Our target is a winged helix-turn-helix transcriptional regulator from Glutamicibacter, or possibly one domain of it: MLTISSRVEVMNRLGRALADPTRSRILLSLLEEPGYPAQLARNLELSRTNVSNHLACLRGCGIVISEQEGRQTRYEISDPHIAAALLALVEVTLAVDENVPCMDSTCTVPGCCNPKEVS

Our starting binder is a 92-residue minibinder: HLSEAERRRERMAYLLQQLAEALDRYIEAYGERMEINRALREYRREYRETGGDPEYGRLIREYERKLEEVRERLREIMAEVREIFRQIRENQ

Here is the predicted structure of the unmutated complex.
């Protein structure tokens, strides 16, 4: 098991995990309480496979941990400090200036650096 | 005696202290839940492996009560943190 303690690396792993809307919805559900893939799939209206793939990504990034409980696997946020940070993060309101575009051509976040046409 | 701006600064300082204390309690209770769940996994395994030893049965029931208590405490602290953030926003 690899332990990651670099502040930059931790921030990068969290950023990549949060840059997906589905993973963000899963993380917010886990912030409320630990969860199971079937329950998460039902509550979030996602396929069981989609949820399992995202949980595997979150586990591989070190953001969630899992424990086997018979035929089910329980997932939870791996570190109380991550959970506390997410509690604070969800209280943020972003003020976006659409007249100042993001200049990072390597950004893959939808709607961040490559603004879409207003629909 | 105090100006409106000074009263706002005093309220903000109070709210930030309350937030720090609530987050400390959250972090501690969250860790406790993780420890309780780990202990339950171990006691349930031992219960199965010993063919139902009553000692492990008693430990399972005890820790299931502890788990429910800490789950409720976490919900209460989360609500407290959210309320403190609402008050911080209103103080601006």
């Amino acid at each position: 098991m690899l332990t990651i303690s670099s502040r930059v690396e931790v921030m990068n792993r969290l950023g990549r995990a949060l840059a997906d809307p589905t993973r963000s919805r899963i993380l917010l559900s886990l912030l409320e309480e630990p969860g199971y893939p079937a329950q998460l799939a039902r509550n979030l209206e996602l396929s069981r496979t989609n949820v399992s793939n995202h949980l595997a990504c979150l586990r591989g990034c070190g953001i969630v941990i899992s424990e086997q409980e018979g035929r089910q696997t329980r997932y939870e946020i791996s570190d109380p400090h991550i959970a506390a940070a997410l509690l604070a993060l969800v209280e943020v309101t972003l003020a976006v200036d659409e007249n100042v575009p993001c200049m990072d051509s390597t950004c893959t976040v939808p709607g961040c650096c490559n603004p879409k046409e207003v629909s | 005696h105090l100006s409106e701006a000074e009263r706002r600064r005093e309220r903000m300082a109070y709210l930030l202290q309350q937030l720090a204390e609530a987050l400390d309690r959250y972090i501690e209770a969250y860790g406790e839940r993780m420890e309780i769940n780990r202990a339950l996994r171990e006691y349930r395994r031992e219960y199965r492996e010993t063919g139902g030893d009553p000692e492990y049965g008693r430990l399972i029931r005890e820790y299931e009560r502890k788990l429910e208590e800490v789950r409720e405490r976490l919900r209460e602290i989360m609500a407290e943190v959210r309320e403190i953030f609402r008050q911080i926003r209103e103080n601006q």

Look first at the site. The target offers a largely nonpolar helical patch, formed by P80, A83, A84, L87 and A88, and the binder covers it with Y26, I27 and Y30 from helix 1 and M78 and F85 from helix 2. Around the patch lie the target's P34, R74 and several glutamates, including E32, E33, E67 and E91. Every structure here, and every gain, loss or tie, is a computational estimate rather than a measurement.

## Round 1: R71Y/R89E

We begin on binder helix 2, where R71 forms a salt bridge with the target's E33 and R89 grazes its E91. The predicted binding outlook for R71Y/R89E is negative. The variant cannot be placed reliably on the target. Losing positive charge beside glutamates is a plausible cause, though we cannot separate the two mutations.

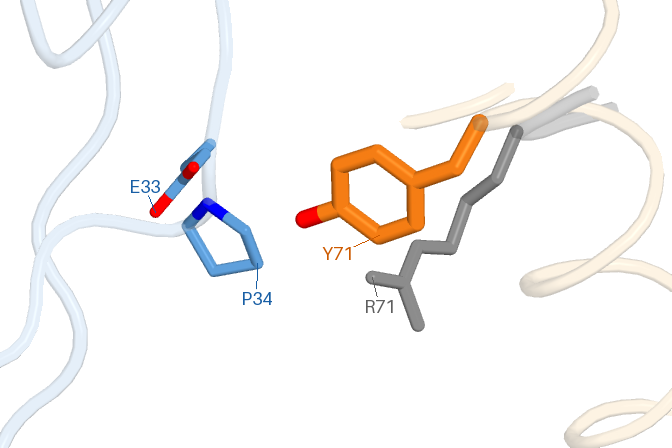
R71Y near the target's E33 and P34, with the old side chain gray, the new one orange and target residues blue. Throughout, dashed lines are the polar contacts of just the one model drawn; some don't hold up in repeat predictions, and the text doesn't count them.

## Round 2: Y30H

Y30, on binder helix 1, hydrogen-bonds to the backbone of the target's I77 and rests against its P80 and A83. Versus the current lead, Y30H is predicted to be the weaker binder. No trustworthy binding arrangement emerges. Histidine's smaller, more polar ring may cover this nonpolar spot poorly.

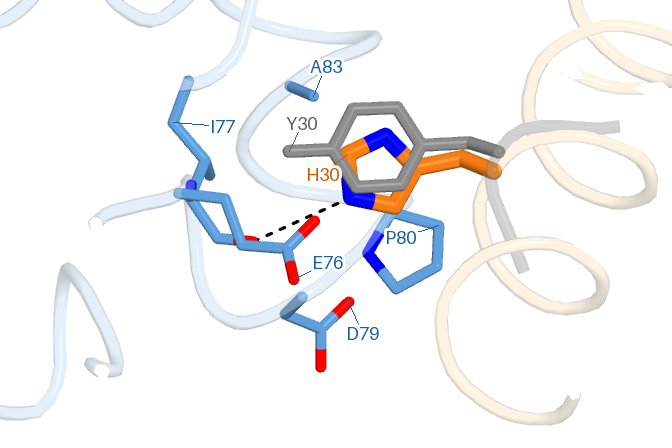
Y30H with the target's I77, P80 and A83.

## Round 3: Y30L

Now the same tyrosine, lying against the target's I77, P80 and A83, becomes leucine. Put simply, Y30L is expected to make this binder stick far less tightly. Its placement is again uncertain. Leucine is hydrophobic but shorter and branched, which suggests that shape matters here too.

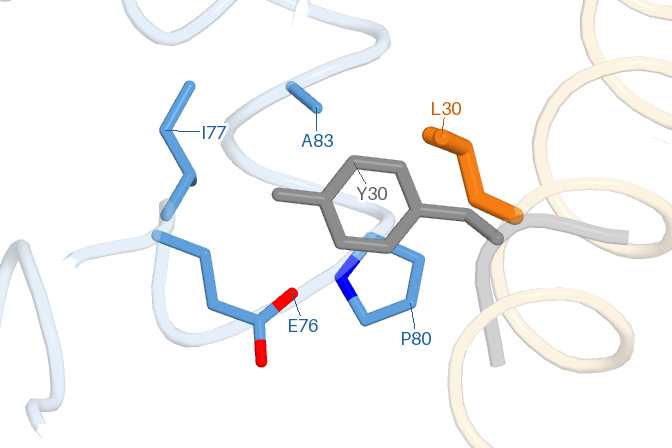
Y30L with the target's E76, I77, P80 and A83.

## Round 4: R41F

Further along helix 1, the binder's R41 only brushes the target's E67 and Q68. The computed outlook for R41F is roughly neutral, so the lead stays. The new ring lies against target E67, and binder M34 picks up target P80, but these contacts apparently add little overall.

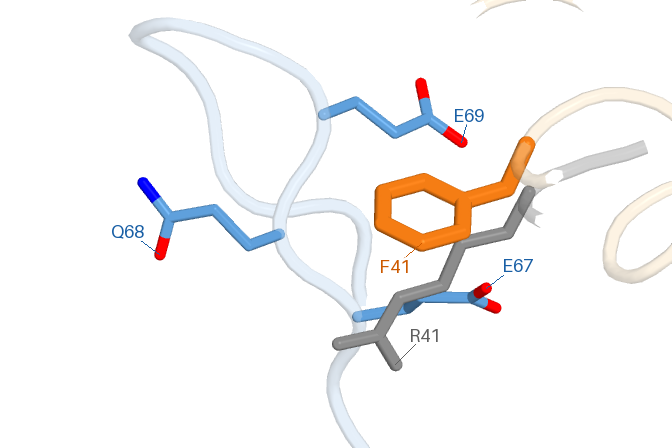
R41F beside the target's E67, Q68 and E69.

## Round 5: Y26I/I27Y

In the middle of the interface, binder Y26 covers the target's A83, A84 and L87, while binder I27 meets its P80, H81 and A84. Against the current lead, Y26I/I27Y is predicted to bind much more weakly. No dependable complex appears. Swapping the ring and the branched side chain could leave a gap at one position and crowd the other.

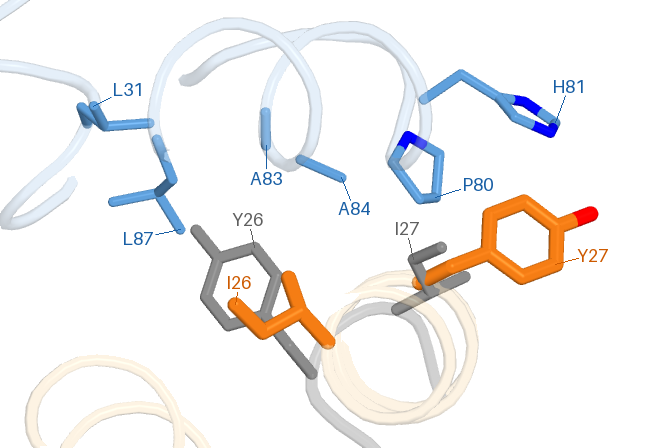
Y26I/I27Y with the target's P80, H81, A83, A84 and L87.

## Round 6: R82S

On helix 2, the binder's R82 forms a salt bridge with the target's E32. With R82S, the binder is expected to stick about as tightly as before, and we keep the lead. The serine hydrogen-bonds to target E91, and binder M34 again reaches target P80. Either the bridge contributes little or the new contacts compensate.

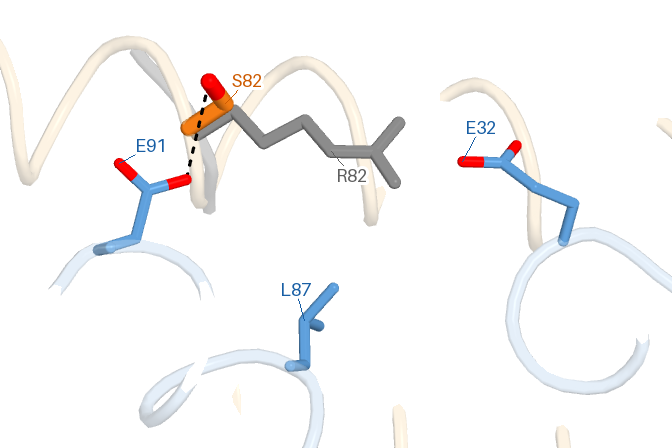
R82S among the target's E32, L87 and E91.

## Round 7: R33Y

The binder's R33, on helix 1, leans on the target's P34. For R33Y, the modelled binding outlook is negative. There is no reliable geometry to inspect, but a flexible, positive side chain probably suits the neighbouring glutamates better than a rigid ring does.

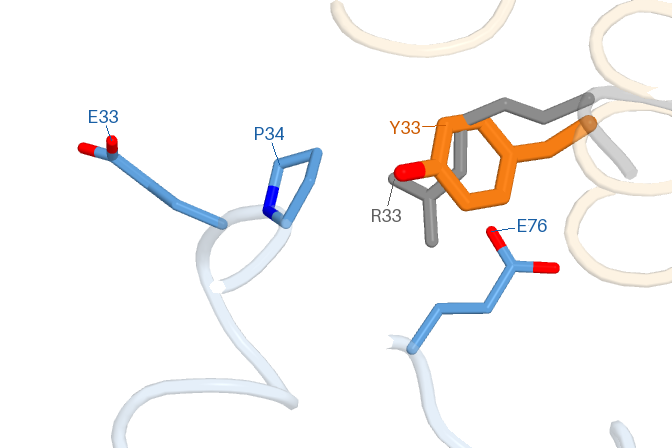
R33Y near the target's E33, P34 and E76.

## Round 8: N37F/I88M

Binder N37, on helix 1, touches the target's R74, while binder I88, on helix 2, has no lasting contact. Compared with the current lead, N37F/I88M is predicted to be the stronger binder, and we carry both mutations forward. F37 spans the target's P34 and R74, binder M34 reaches target P80, and M88 still has no steady partner. A ring between proline and arginine is an appealing explanation, but neither mutation is tried alone.

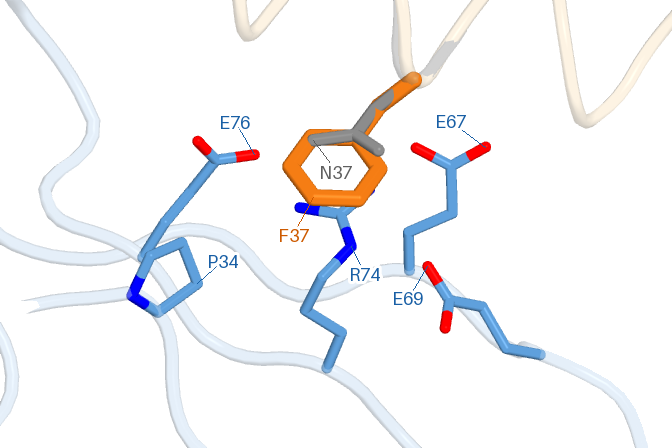
N37F with target residues including P34, R74 and E76.

## Round 9: E21G

The binder's E21 sits on helix 1 without any steady target contact. In plain terms, E21G is expected to leave binding about the same, and we do not keep it. The glycine makes no lasting contact either. Glycine can destabilize a helix, but no clear cost shows here.

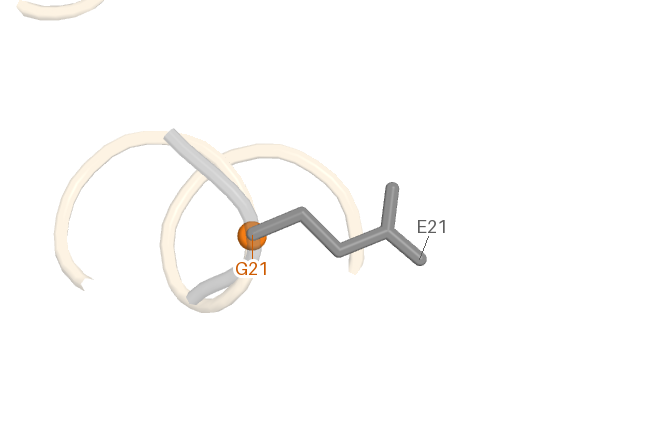
E21G, with no target residue close enough to be drawn.

## Round 10: Y26F/Y47F

Two tyrosines on binder helix 1 lose their hydroxyls: Y26, over the target's A83, A84 and L87, and Y47, which has no regular partner. The predicted outlook for Y26F/Y47F is positive, and it becomes the current lead.

F26 keeps the same partners, and F47 stays out of contact. Elsewhere, binder M34 reaches target E76, binder R38 takes over a salt bridge to target E67 from R41, and R41 hydrogen-bonds to the backbone of target Q68. A wholly nonpolar ring may suit the patch better, though Y47F could also contribute.

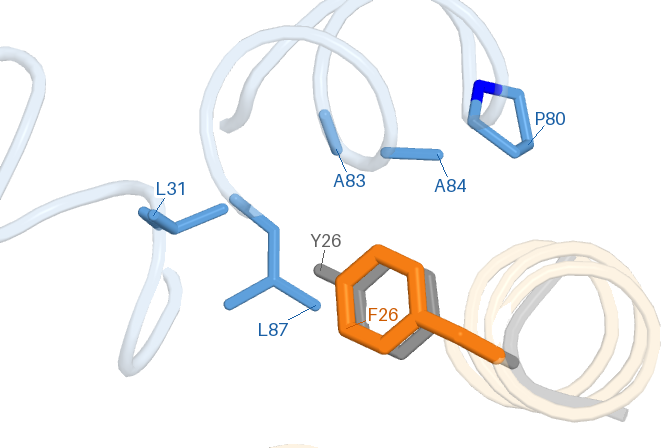
Y26F against the target's A83, A84 and L87.

## Round 11: L23D/F85I

L23, on binder helix 1, skims the target's A84 and L87, and F85, on helix 2, rests on its A88 and E91. Next to the current lead, L23D/F85I is predicted to be the weaker binder. D23 has no stable contact, and I85 retains only target E91. A charge beside the nonpolar patch may be costly, as may the isoleucine.

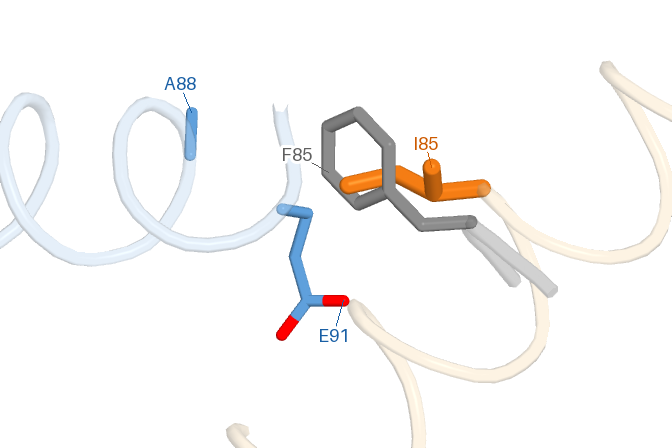
F85I beside the target's A88 and E91.

## Round 12: F85G

This time the binder's F85, on the target's A88 and E91, loses its side chain altogether. Put simply, F85G is expected to make the binder stick more tightly, and we adopt it. G85 hardly reaches the target's E91 and V92, but binder L19 now settles against V92. Removing bulk perhaps lets this end of the binder sit closer, which the still sizeable isoleucine might not allow.

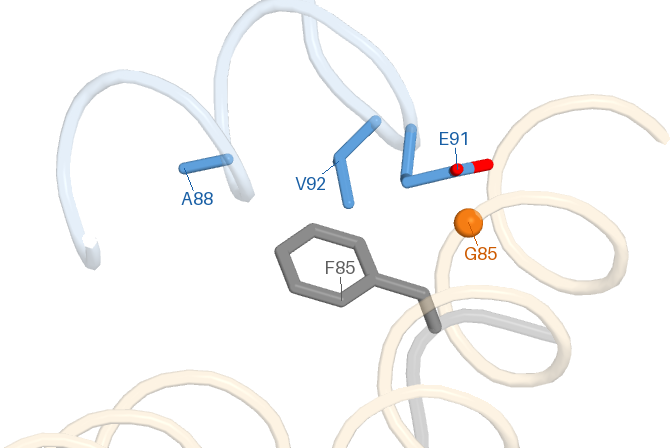
F85G with the target's A88, E91 and V92.

## Round 13: Y30F

We return to binder Y30, with its hydrogen bond to the target's I77 backbone and its ring on P80 and A83. The computed binding outlook for Y30F is positive, so it joins the current lead. The hydrogen bond is gone, and F30 presses on target I77 as well as P80 and A83. Taken with histidine and leucine, this suggests that the valuable feature is the large, hydrophobic ring, and the hydroxyl is dispensable.

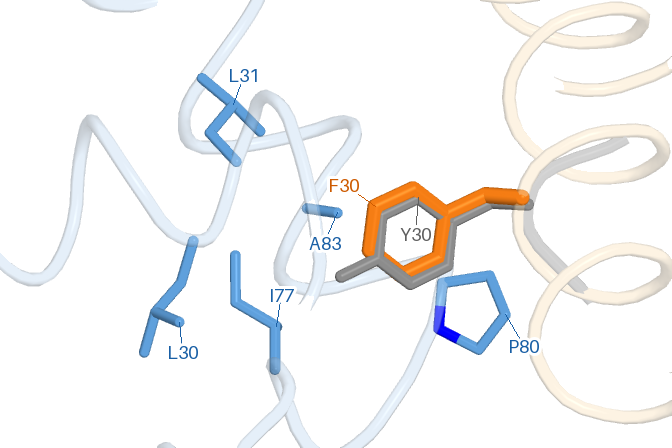
Y30F with target residues including I77, P80 and A83.

## Round 14: R33E/R38Y

On helix 1, binder R33 now hydrogen-bonds to the target's E32 backbone, bridges to its E33 and touches its P34. Binder R38 lies along target E67 in a salt bridge. Versus the current lead, R33E/R38Y is predicted to be a far weaker binder.

The binder's new E33 pairs with target R74 but sits near the like charge of target E76, and Y38 only grazes the target's I65 and E76. Binder R71 ends up near target R74, another repulsive pairing, while binder L19 and F37 lose target V92 and P34, respectively. New bridges from binder R41 and R89 apparently cannot make up for the disruption.

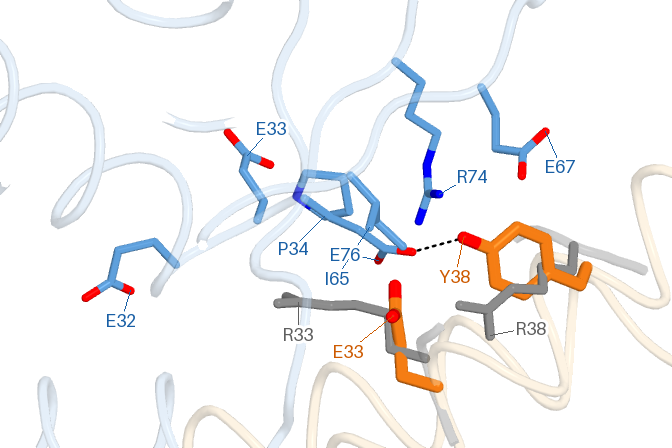
R33E/R38Y among target residues including E33, E67, R74 and E76.

## Round 15: F30Q/R71M

Binder F30 covers the target's I77, P80 and A83, and binder R71 lies against target E33 in a salt bridge. F30Q/R71M is expected to make this binder stick much less tightly. Q30 keeps target P80 and A83 but loses I77, and M71 touches the target's E33 and P34 with no charge to offer. Binder R33 and R38 also lose their bridges, although R41 gains one. Both the missing ring and the missing charge could be responsible.

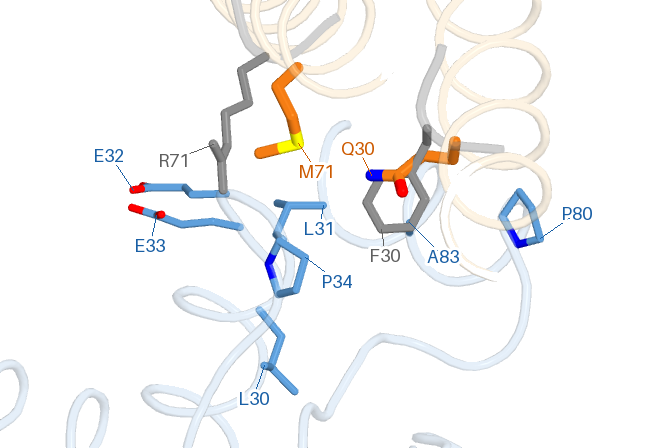
F30Q/R71M with target residues including E33, P34, P80 and A83.

## Round 16: R38Y/G85I

The binder's R38 pairs with target E67, and its G85 just skirts the target's E91 and V92. The modelled outlook for R38Y/G85I is strongly negative. Y38 scarcely meets E67, whose bridge passes to binder R41, and I85 contacts target E91. Binder L19 loses target V92, and binder R33 loses its bridge. This fits the idea that bulk at 85 holds the binder away, but R38Y may share the blame.

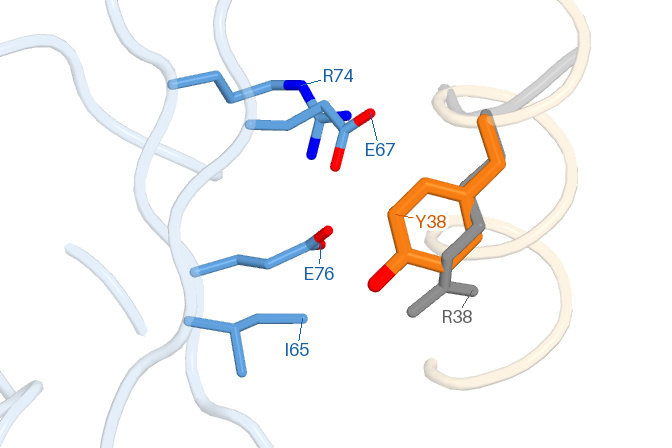
R38Y near the target's I65, E67, R74 and E76.

## Round 17: F37Q/R89H

Binder F37 sits against the target's P34 and R74, and binder R89 hydrogen-bonds to the backbone of target E91. Beside the current lead, F37Q/R89H is predicted to be much the weaker binder. Q37 hydrogen-bonds to target R74 but gives up P34, and H89 only brushes target A95. Binder F30 also loses target I77, and binder R38 its salt bridge. The new hydrogen bond seems a poor trade for these losses.

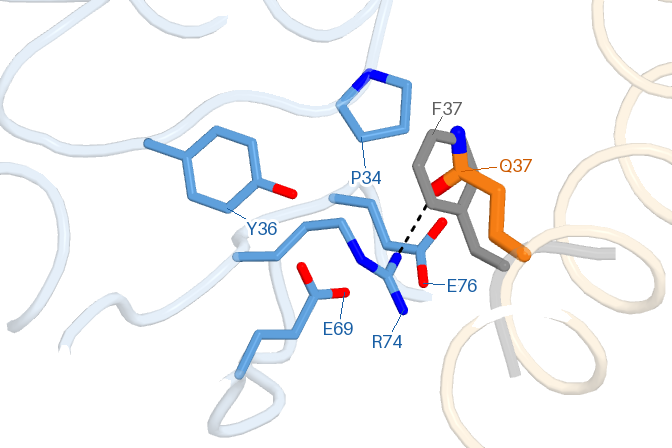
F37Q with target residues including P34, R74 and E76.

The best design overall is the round 13 lead, carrying Y26F/Y30F/N37F/Y47F/F85G/I88M. It is predicted to bind far better than the start, with a confidently modelled interface.

Here is its sequence: HLSEAERRRERMAYLLQQLAEALDRFIEAFGERMEIFRALREYRREFRETGGDPEYGRLIREYERKLEEVRERLREIMAEVREIGRQMRENQ

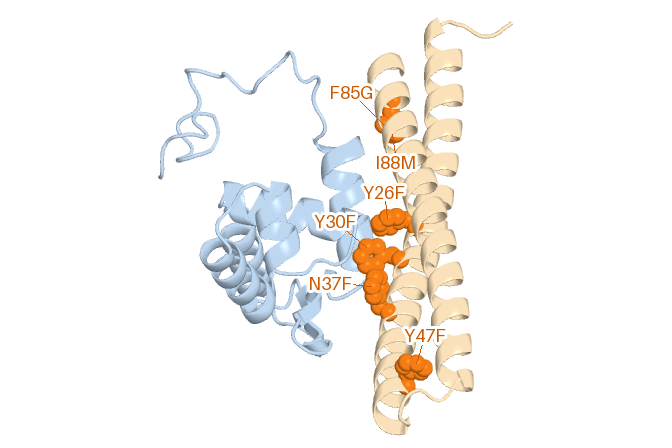
The whole final complex, with the target pale blue, the binder pale orange and side chains that differ from the start as orange spheres.

So what does this target want? The predictions favor a nonpolar centre: binder F26, I27 and F30 over the target's surface from I77 to L87, supported by L23, M34, M78 and V81. Position 30 gives the clearest lesson, with phenylalanine ahead of tyrosine, and tyrosine ahead of histidine and leucine. They also favor a ring at binder 37, against the target's P34 and R74, and glycine at 85, where L19 and M88 reach target V92 nearby. The evidence for F26, F37 and M88 comes only from paired mutations.

Around that centre, the predictions favor arginines at binder 33, 38, 71 and 89, facing the target's glutamates, though only position 33 is changed alone. Positions 41 and 82 look more forgiving. What they suggest avoiding is acidic or aromatic replacements for those favored arginines, charged or polar side chains on the nonpolar patch, swapping the shapes at 26 and 27, and bulk at 85.